Researcher: The target is beta-ketoacyl-[acyl-carrier-protein] synthase III from Erysipelothrix: MNTKIISTGSYVPQTVVSNKDYEKIMDTSDAWIVRRTGIKERRFESMSTVHMATKAAQEALKSLDVNTLDCIIVGTYTPDSFIPTVANQVRENLNVTRPIPSFDINAACSGFIYALQTANAYIRSKIYKRILVIGCDFNSRILNYEDRTSAILFGDGAGAVVVEAGETGIVDCIIGGESDTYETITLPNRTDRRAPFINRTIQEDAYFSMKGAEVFKYAVRVMNSSIQELLDRNNQSIDTIDAIIVHQANKRILESGARALNYDPSKLLSNVERYGNTSSGSVPILLDEANKQGLLKEGMRIILVAFGGGLTYGSVLIDW

The starting design is a 63-residue minibinder: MDEEERIFKFFAAAEDDDEVWDAFAKLFLMIEDSDVEEYLKDIFYEFLDFDGDVDDFLARFRR

Modelled complex:
Amino acid sequence: MNTKIISTGSYVPQTVVSNKDYEKIMDTSDAWIVRRTGIKERRFESMSTVHMATKAAQEALKSLDVNTLDCIIVGTYTPDSFIPTVANQVRENLNVTRPIPSFDINAACSGFIYALQTANAYIRSKIYKRILVIGCDFNSRILNYEDRTSAILFGDGAGAVVVEAGETGIVDCIIGGESDTYETITLPNRTDRRAPFINRTIQEDAYFSMKGAEVFKYAVRVMNSSIQELLDRNNQSIDTIDAIIVHQANKRILESGARALNYDPSKLLSNVERYGNTSSGSVPILLDEANKQGLLKEGMRIILVAFGGGLTYGSVLIDW
Amino acid sequence: MDEEERIFKFFAAAEDDDEVWDAFAKLFLMIEDSDVEEYLKDIFYEFLDFDGDVDDFLARFRR
């Protein structure tokens, strides 16, 4: 018995932000951005993380009764509020009438894979029968637009899957983390407030920050090592893998990581050129696009992989 | 051959942007000396800021 993905859905916002739009507000160019990242456009959300997550969930559930759900898990590090969580508000927006557990997981850009493995554990232990798993981030809300090296990378979006027990599905999953000696990726607490009775320093303005070389080094290494460990544990080689869906961090990381695995980078699935880095949304959005395009066929062996701040990583081997 | 000399060899062999990115990926996977790694990171940031013909960037490695 495996955890099977029975449906997918995604949502990307309608507002397109081009590299030319960035030329208007910072010292950059289309050519410079494409050279570094392969990104041409990204999408900015005007409403909320909950809105994007709900739209992706509705698409994944379009042929399913929402009251068959036993659990909702949202991978995100950009919720609209800590209480209520994104997952609880999605449950409300879907009009679920059963009192199902609904919660968020913060594993940075690995959030969808961590949420998927959590759902896999619940399905395999028979605690729950059907779970909605969402990856969603609202990156445009937390960027420093004075930092031309990081702001240009990110977009907003959500992807969702519905999982249940099946004969095929998730074969194996590795999730893990490492110490971050360089503060490679950070987003400080934005809700810090003064309190009465005590004087203390508070941080009022806080932005996402990253160190490019450290990110590149880490991403290529853990993409390589986590996929290789997954293959070794399952007595597989890279040539038995029909598709690899990688966190869409930027095109240079995707291509370099694939070459390090001896996987032909011209065969990589990619949407980073159009959506940028959608963090927890990137894997499930690309999974949904590949599924809708007929690129994922029954019997294919597929790997999902993500990595992010913490430092975090995860890889999933799937019989589709 | 020491690890700094490997940096020069990998970049000397690169012919376009894709091969430069591949060189970075391979070197970050194999370099163990922390001082050499910091040098590689410096080169990485120089390349990120570089806005010209890749052959001009690579010229110093091709001696």
């Amino acid at each position: 018995m495996n955890t099977k993905i029975i449906s997918t859905g995604s949502y990307v916002p309608q507002t397109v932000v081009s590299n030319k739009d960035y030329e208007k507000i910072m010292d950059t160019s289309d050519a410079w951005i494409v050279r570094r990242t392969g990104i041409k456009e990204r999408r900015f959300e005007s409403m909320s993380t909950v809105h994007m997550a709900t739209k992706a969930a509705q698409e994944a559930l379009k042929s399913l009764d929402v009251n068959t759900l036993d659990c909702i898990i949202v991978g995100t590090y950009t919720p609209d509020s800590f209480i209520p969580t994104v997952a609880n508000q999605v449950r409300e927006n879907l009009n679920v009438t059963r009192p199902i557990p609904s919660f968020d997981i913060n594993a940075a850009c690995s959030g969808f894979i961590y949420a998927l493995q959590t759902a896999n554990a619940y399905i395999r232990s028979k605690i729950y029968k059907r779970i909605l798993v969402i990856g969603c981030d609202f990156n445009s809300r937390i960027l420093n637009y004075e930092d031309r090296t990081s702001a240009i990378l990110f977009g907003d979006g959500a992807g969702a899957v519905v999982v249940e027990a099946g004969e095929t599905g998730i074969v194996d999953c590795i999730i893990g983390g490492e110490s971050d000696t360089y503060e490679t990726i950070t987003l400080p607490n934005r809700t810090d407030r003064r309190a009465p009775f005590i004087n203390r320093t508070i941080q009022e303005d806080a932005y996402f920050s990253m160190k490019g070389a450290e990110v590149f080094k880490y991403a290529v290494r853990v993409m390589n090592s986590s996929i290789q460990e997954l293959l070794d544990r399952n007595n597989q080689s890279i040539d038995t893998i029909d598709a690899i869906i990688v966190h869409q961090a930027n095109k240079r990381i995707l291509e370099s990581g694939a070459r390090a695995l001896n996987y032909d980078p011209s065969k990589l699935l990619s949407n980073v050129e159009r959506y940028g880095n959608t963090s927890s949304g990137s894997v499930p959005i690309l999974l949904d696009e590949a599924n809708k395009q007929g690129l994922l066929k029954e019997g294919m062996r597929i790997i999902l992989v993500a990595f992010g701040g913490g430092l975090t990583y995860g890889s999933v081997l799937i019989d589709w | 051959m020491d690890e700094e000399e490997r940096i020069f060899k990998f970049f000397a062999a690169a012919e376009d942007d894709d091969e430069v990115w591949d060189a970075f990926a391979k070197l970050f996977l194999m370099i163990e000396d922390s001082d050499v790694e910091e040098y590689l990171k410096d080169i990485f940031y120089e390349f990120l800021d570089f806005d010209g013909d890749v052959d001009d960037f690579l010229a110093r490695f091709r001696r």

Where do they meet?

Modeller: The binder's second and third helices cover a mostly helical site, where the target's nonpolar Ala213, Phe216 and Val220 lie among basic residues, including Arg35, Arg36, Lys217, Arg221, Arg252 and Arg259. Every structure and binding outcome here comes from computation, not experiment. Each candidate is built on the best design so far, the reference, and compared with it.

Researcher: What happens with aspartate 18 to glutamate and tryptophan 21 to tyrosine?

Modeller: In the second helix, Asp18 forms a salt bridge with the target's Arg252, and Trp21 rests against that arginine and target Phe216. Predicted affinity falls. Tyr21 keeps both partners, Glu18 switches to target Arg259, and binder Leu48 loses its packing against target Arg36. Neither substitution can be blamed separately.

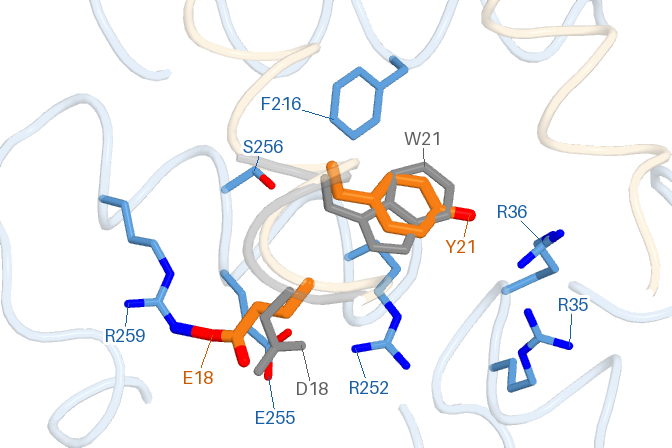
Aspartate 18 to glutamate and tryptophan 21 to tyrosine, with old side chains gray, new ones orange, and target residues, including Phe216, Arg252 and Arg259, blue. The close-ups each come from a single predicted structure, whose polar contacts are dashed; only those that persist from model to model count as bonds in the text.

Researcher: And aspartate 22 to leucine, alanine 25 to asparagine and glutamate 38 to alanine?

Modeller: Asp22 pairs with the target's Arg259, Ala25 sits against its Phe216 and Val220, and Glu38 has no steady partner. Predicted binding is reduced. Leu22 touches target Ser256, Arg259 and Ala260, while Asn25 adds hydrogen bonds to Ser256. These may not repay losing a salt bridge and putting an amide against nonpolar surface.

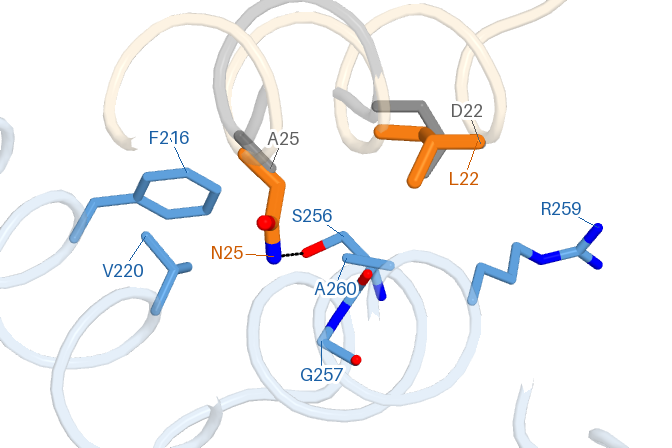
Aspartate 22 to leucine and alanine 25 to asparagine, near target Phe216, Val220, Ser256 and Arg259.

Researcher: What about aspartate 22 to glutamine, phenylalanine 28 to leucine and glutamate 37 to histidine?

Modeller: Asp22 and Glu37 form salt bridges with target Arg259 and Lys217 respectively, and Phe28 lies against target Phe216 and Lys217. Predicted affinity falls sharply. No reliable bound arrangement emerges, so I can only infer that removing two charge pairs and an aromatic ring costs too much.

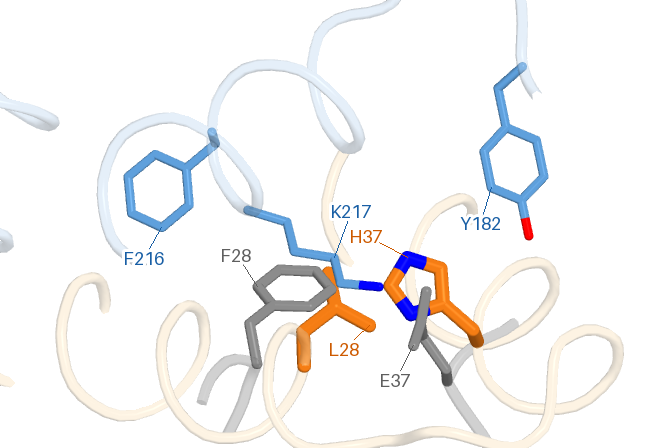
Phenylalanine 28 to leucine and glutamate 37 to histidine, overlaid on the reference's pose beside target Tyr182, Phe216 and Lys217.

Researcher: Tryptophan 21 to histidine, with leucine 48 to tyrosine?

Modeller: Trp21 contacts target Phe216 and Arg252. Leu48, in the third helix, leans on target Arg36 and has a backbone hydrogen bond with target Trp32. Predicted binding is greatly reduced, and the binder's placement is uncertain. Histidine may offer too little nonpolar surface, or tyrosine may be too bulky at 48.

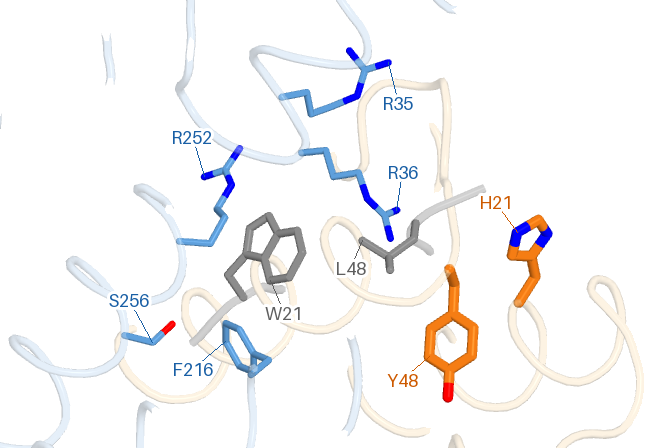
Tryptophan 21 to histidine and leucine 48 to tyrosine, with target Arg36, Phe216 and Arg252.

Researcher: How about aspartate 17 to serine, aspartate 22 to tyrosine, phenylalanine 28 to tryptophan and phenylalanine 50 to tryptophan?

Modeller: The aspartates pair with the target's Arg35 and Arg259, Phe28 meets its Phe216 and Lys217, and Phe50, in a binder loop, grazes Arg35. There is a large fall in predicted affinity. With no trustworthy complex to inspect, lost salt bridges and crowding by larger rings are only possibilities.

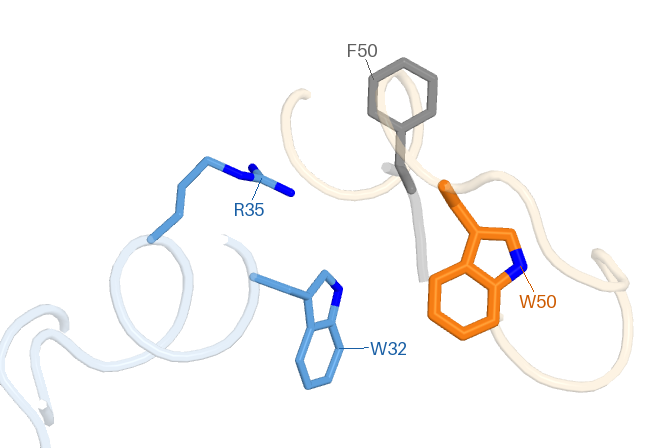
Phenylalanine 50 to tryptophan, beside target Trp32 and Arg35.

Researcher: What does tryptophan 21 to tyrosine do alongside leucine 48 to alanine?

Modeller: Again, Trp21 touches the target's Phe216 and Arg252, and Leu48 its Trp32 and Arg36. Predicted affinity rises, and this candidate becomes the reference. Tyr21 keeps the packing and adds a backbone hydrogen bond with target Ser256, while Ala48 has backbone hydrogen bonds with both Trp32 and Arg36. Binder Asp22 and Ala25 also reach Ser256. Since Tyr21 appeared in an earlier setback too, the small alanine may be letting the backbone settle closer, though neither substitution is tested alone.

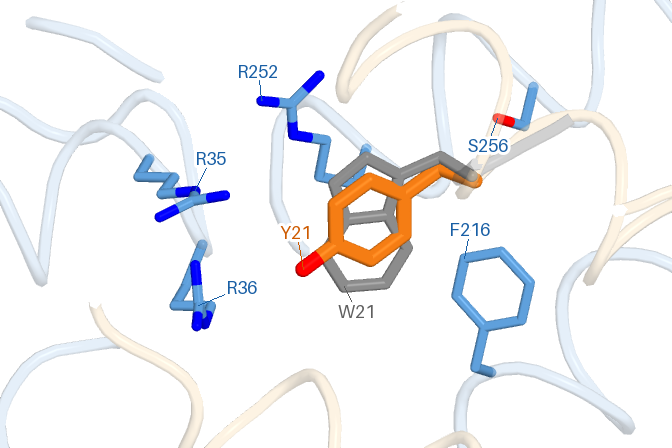
Tryptophan 21 to tyrosine, with target Phe216, Arg252 and Ser256.

Researcher: Take aspartate 18 to glutamate, lysine 41 to leucine, phenylalanine 44 to tyrosine and arginine 60 to glutamine.

Modeller: Asp18 pairs with target Arg252. Lys41 touches the target's Ala213 and pairs with its Glu214, but lies near its like-charged Lys217. Phe44 covers target Gly212, Ala213 and Phe216, and Arg60 has no lasting contact. Predicted binding is improved, so all four carry forward. Glu18 pairs with target Arg259, Leu41 retains the packing, and Tyr44 keeps Ala213 and Phe216. Binder Glu37 gains a salt bridge with target Arg221. Relief of repulsion near Lys217 plausibly contributes, but the credit belongs to the group.

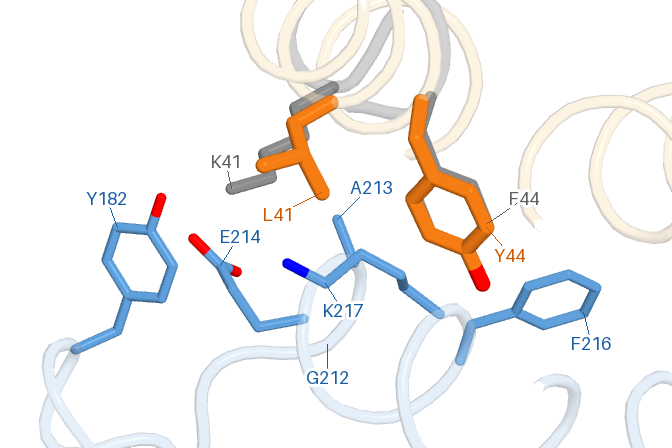
Lysine 41 to leucine and phenylalanine 44 to tyrosine, near target Ala213, Glu214, Phe216 and Lys217.

Researcher: And aspartate 22 to glutamate, phenylalanine 50 to tryptophan and glycine 52 to aspartate?

Modeller: Asp22 now engages target Ser256 and Arg259, while Phe50 and Gly52 have backbone hydrogen bonds with target Arg36 and Arg35 respectively. Predicted affinity falls steeply, leaving no dependable pose. Position 22 keeps its charge, so perhaps length matters there, or perhaps the loop cannot accept a larger ring or the loss of glycine's flexibility.

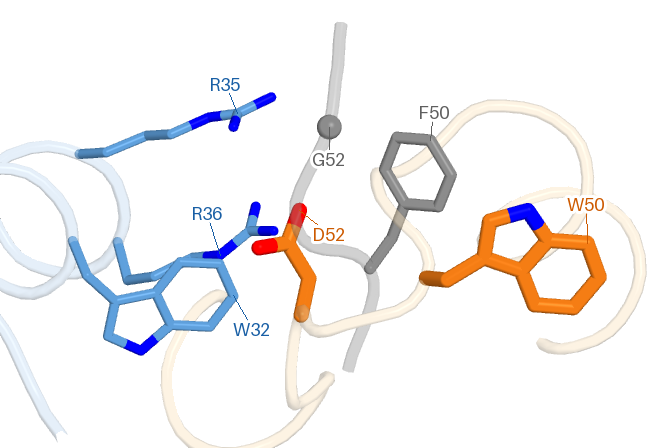
Phenylalanine 50 to tryptophan and glycine 52 to aspartate, overlaid on the reference's pose near target Trp32, Arg35 and Arg36.

Researcher: What follows from alanine 13 to glutamate, serine 34 to proline and glutamate 38 to glutamine?

Modeller: None of the original residues touches the target consistently. Predicted binding is improved, making this the new reference. Gln38 brushes target Tyr182, binder Ile31 gains a backbone hydrogen bond with target Arg221, and Leu41 reaches target Lys217. Proline might steady the start of the third helix, but the substituted residues' own contacts do not explain the gain.

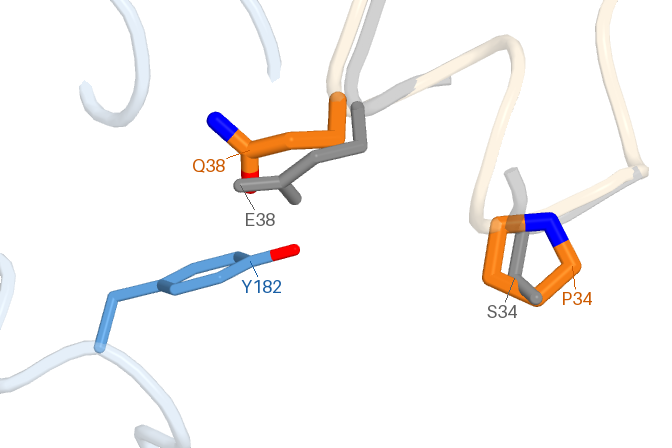
Serine 34 to proline and glutamate 38 to glutamine, with target Tyr182.

Researcher: Glutamate 19 to glutamine, with tyrosine 45 to aspartate?

Modeller: Glu19 has no regular partner, but Tyr45 lies against target Ala213 and Glu214 and hydrogen bonds to both and to target Gly212. Predicted binding is essentially unchanged, and the reference stays. Asp45 only skims Ala213, suggesting that the tyrosine's contacts matter less than they appear to.

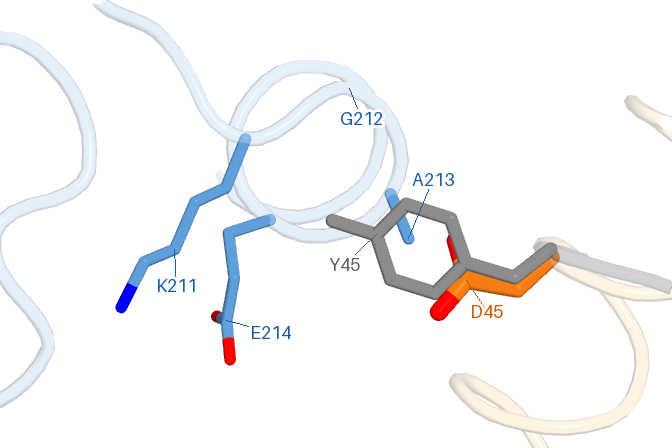
Tyrosine 45 to aspartate, beside target Gly212, Ala213 and Glu214.

Researcher: What about alanine 59 to glutamate and arginine 63 to glutamine?

Modeller: Both sit toward the binder's C-terminus, without stable target contacts. Predicted affinity holds about level, so neither is kept. The replacements find no partners either, which probably explains why the more negative charge achieves little.

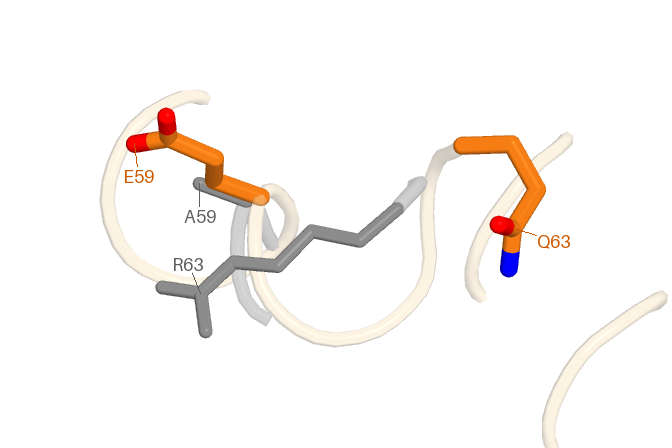
Alanine 59 to glutamate and arginine 63 to glutamine, with no target residue near enough to draw.

Researcher: Arginine 6 to methionine, plus glutamate 19 to glutamine?

Modeller: Neither Arg6, in the first helix, nor Glu19, in the second, engages the target steadily. This candidate leaves predicted binding much the same and is set aside. The new side chains also stay out of the interface.

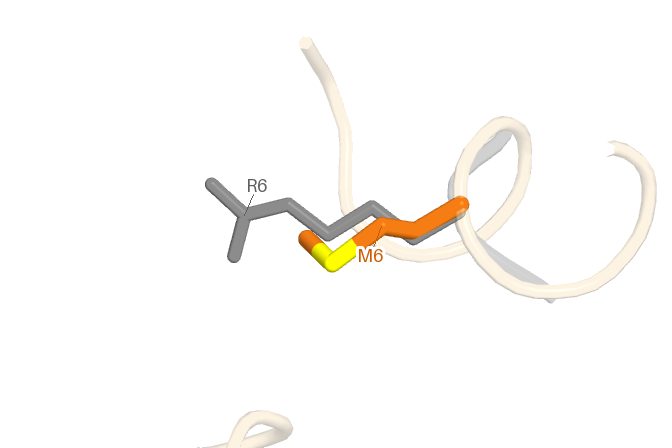
Arginine 6 to methionine, with no target residue in drawing range.

Researcher: How do glutamate 3 to aspartate and methionine 30 to lysine fare?

Modeller: These first- and second-helix residues lack persistent target contacts. Predicted binding is about unchanged, and the reference stands. Their replacements add none, and binder Ile31 loses its bond with target Arg221, apparently at little cost.

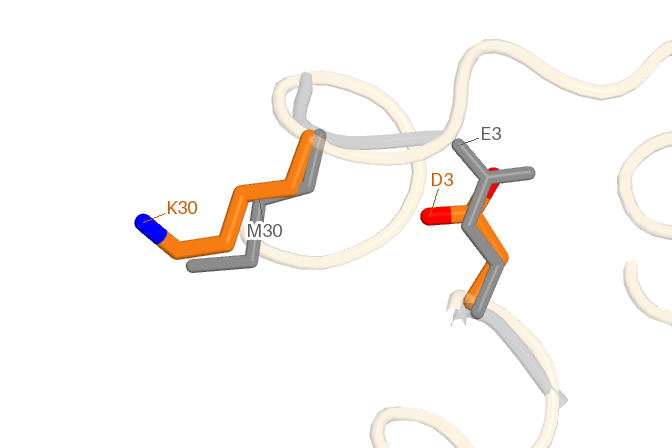
Glutamate 3 to aspartate and methionine 30 to lysine, with no target residue close enough to show.

Researcher: And aspartate 2 to threonine with valine 36 to alanine?

Modeller: Asp2, near the N-terminus, and Val36, in the third helix, have no steady hold on the target. Predicted affinity barely moves, so neither substitution is retained. Both positions stay unengaged, though binder Phe47 now meets target Arg35.

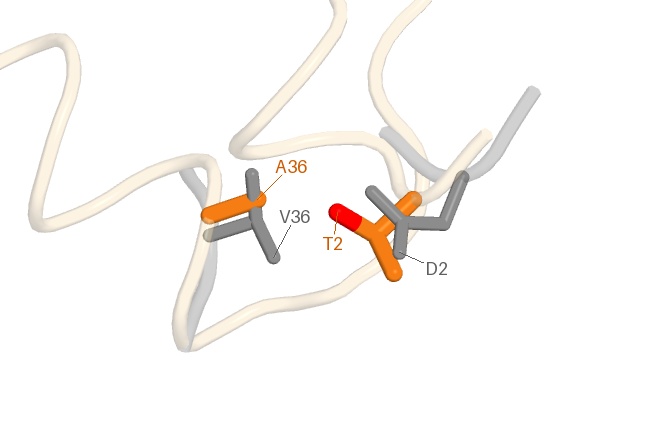
Aspartate 2 to threonine and valine 36 to alanine, with no target residue near enough to appear.

Researcher: Which design is best overall?

Modeller: The one carrying Glu13, Glu18, Tyr21, Pro34, Gln38, Leu41, Tyr44, Ala48 and Gln60. Its modelled interface is confident, and predicted binding is greatly improved over the start: MDEEERIFKFFAEAEDDEEVYDAFAKLFLMIEDPDVEQYLLDIYYEFADFDGDVDDFLAQFRR

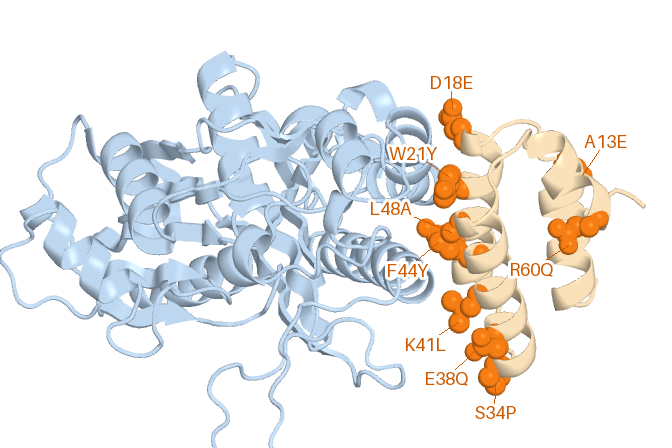
The whole final complex, with the target pale blue, the binder pale orange and side chains differing from the start as orange spheres.

Researcher: What does this target want from a binder?

Modeller: The predictions favor a nonpolar center with an acidic rim. Binder aromatics at 21, 24, 28 and 44 surround target Phe216, supported by a small Ala25 and leucines at 29 and 41. Around them, Asp17 pairs with target Arg35, Glu18 and Asp22 with target Arg259, and Glu37 with target Lys217 and Arg221. Small residues at 48 and 52 appear to suit backbone hydrogen bonding with target Arg36 and Arg35. Tyr45 seems replaceable.

The predictions argue against replacing binder Asp22, Phe28, Glu37 or Gly52, making position 25 polar, or enlarging 48 or 50. Each of those substitutions comes with others, so these cautions remain inferences.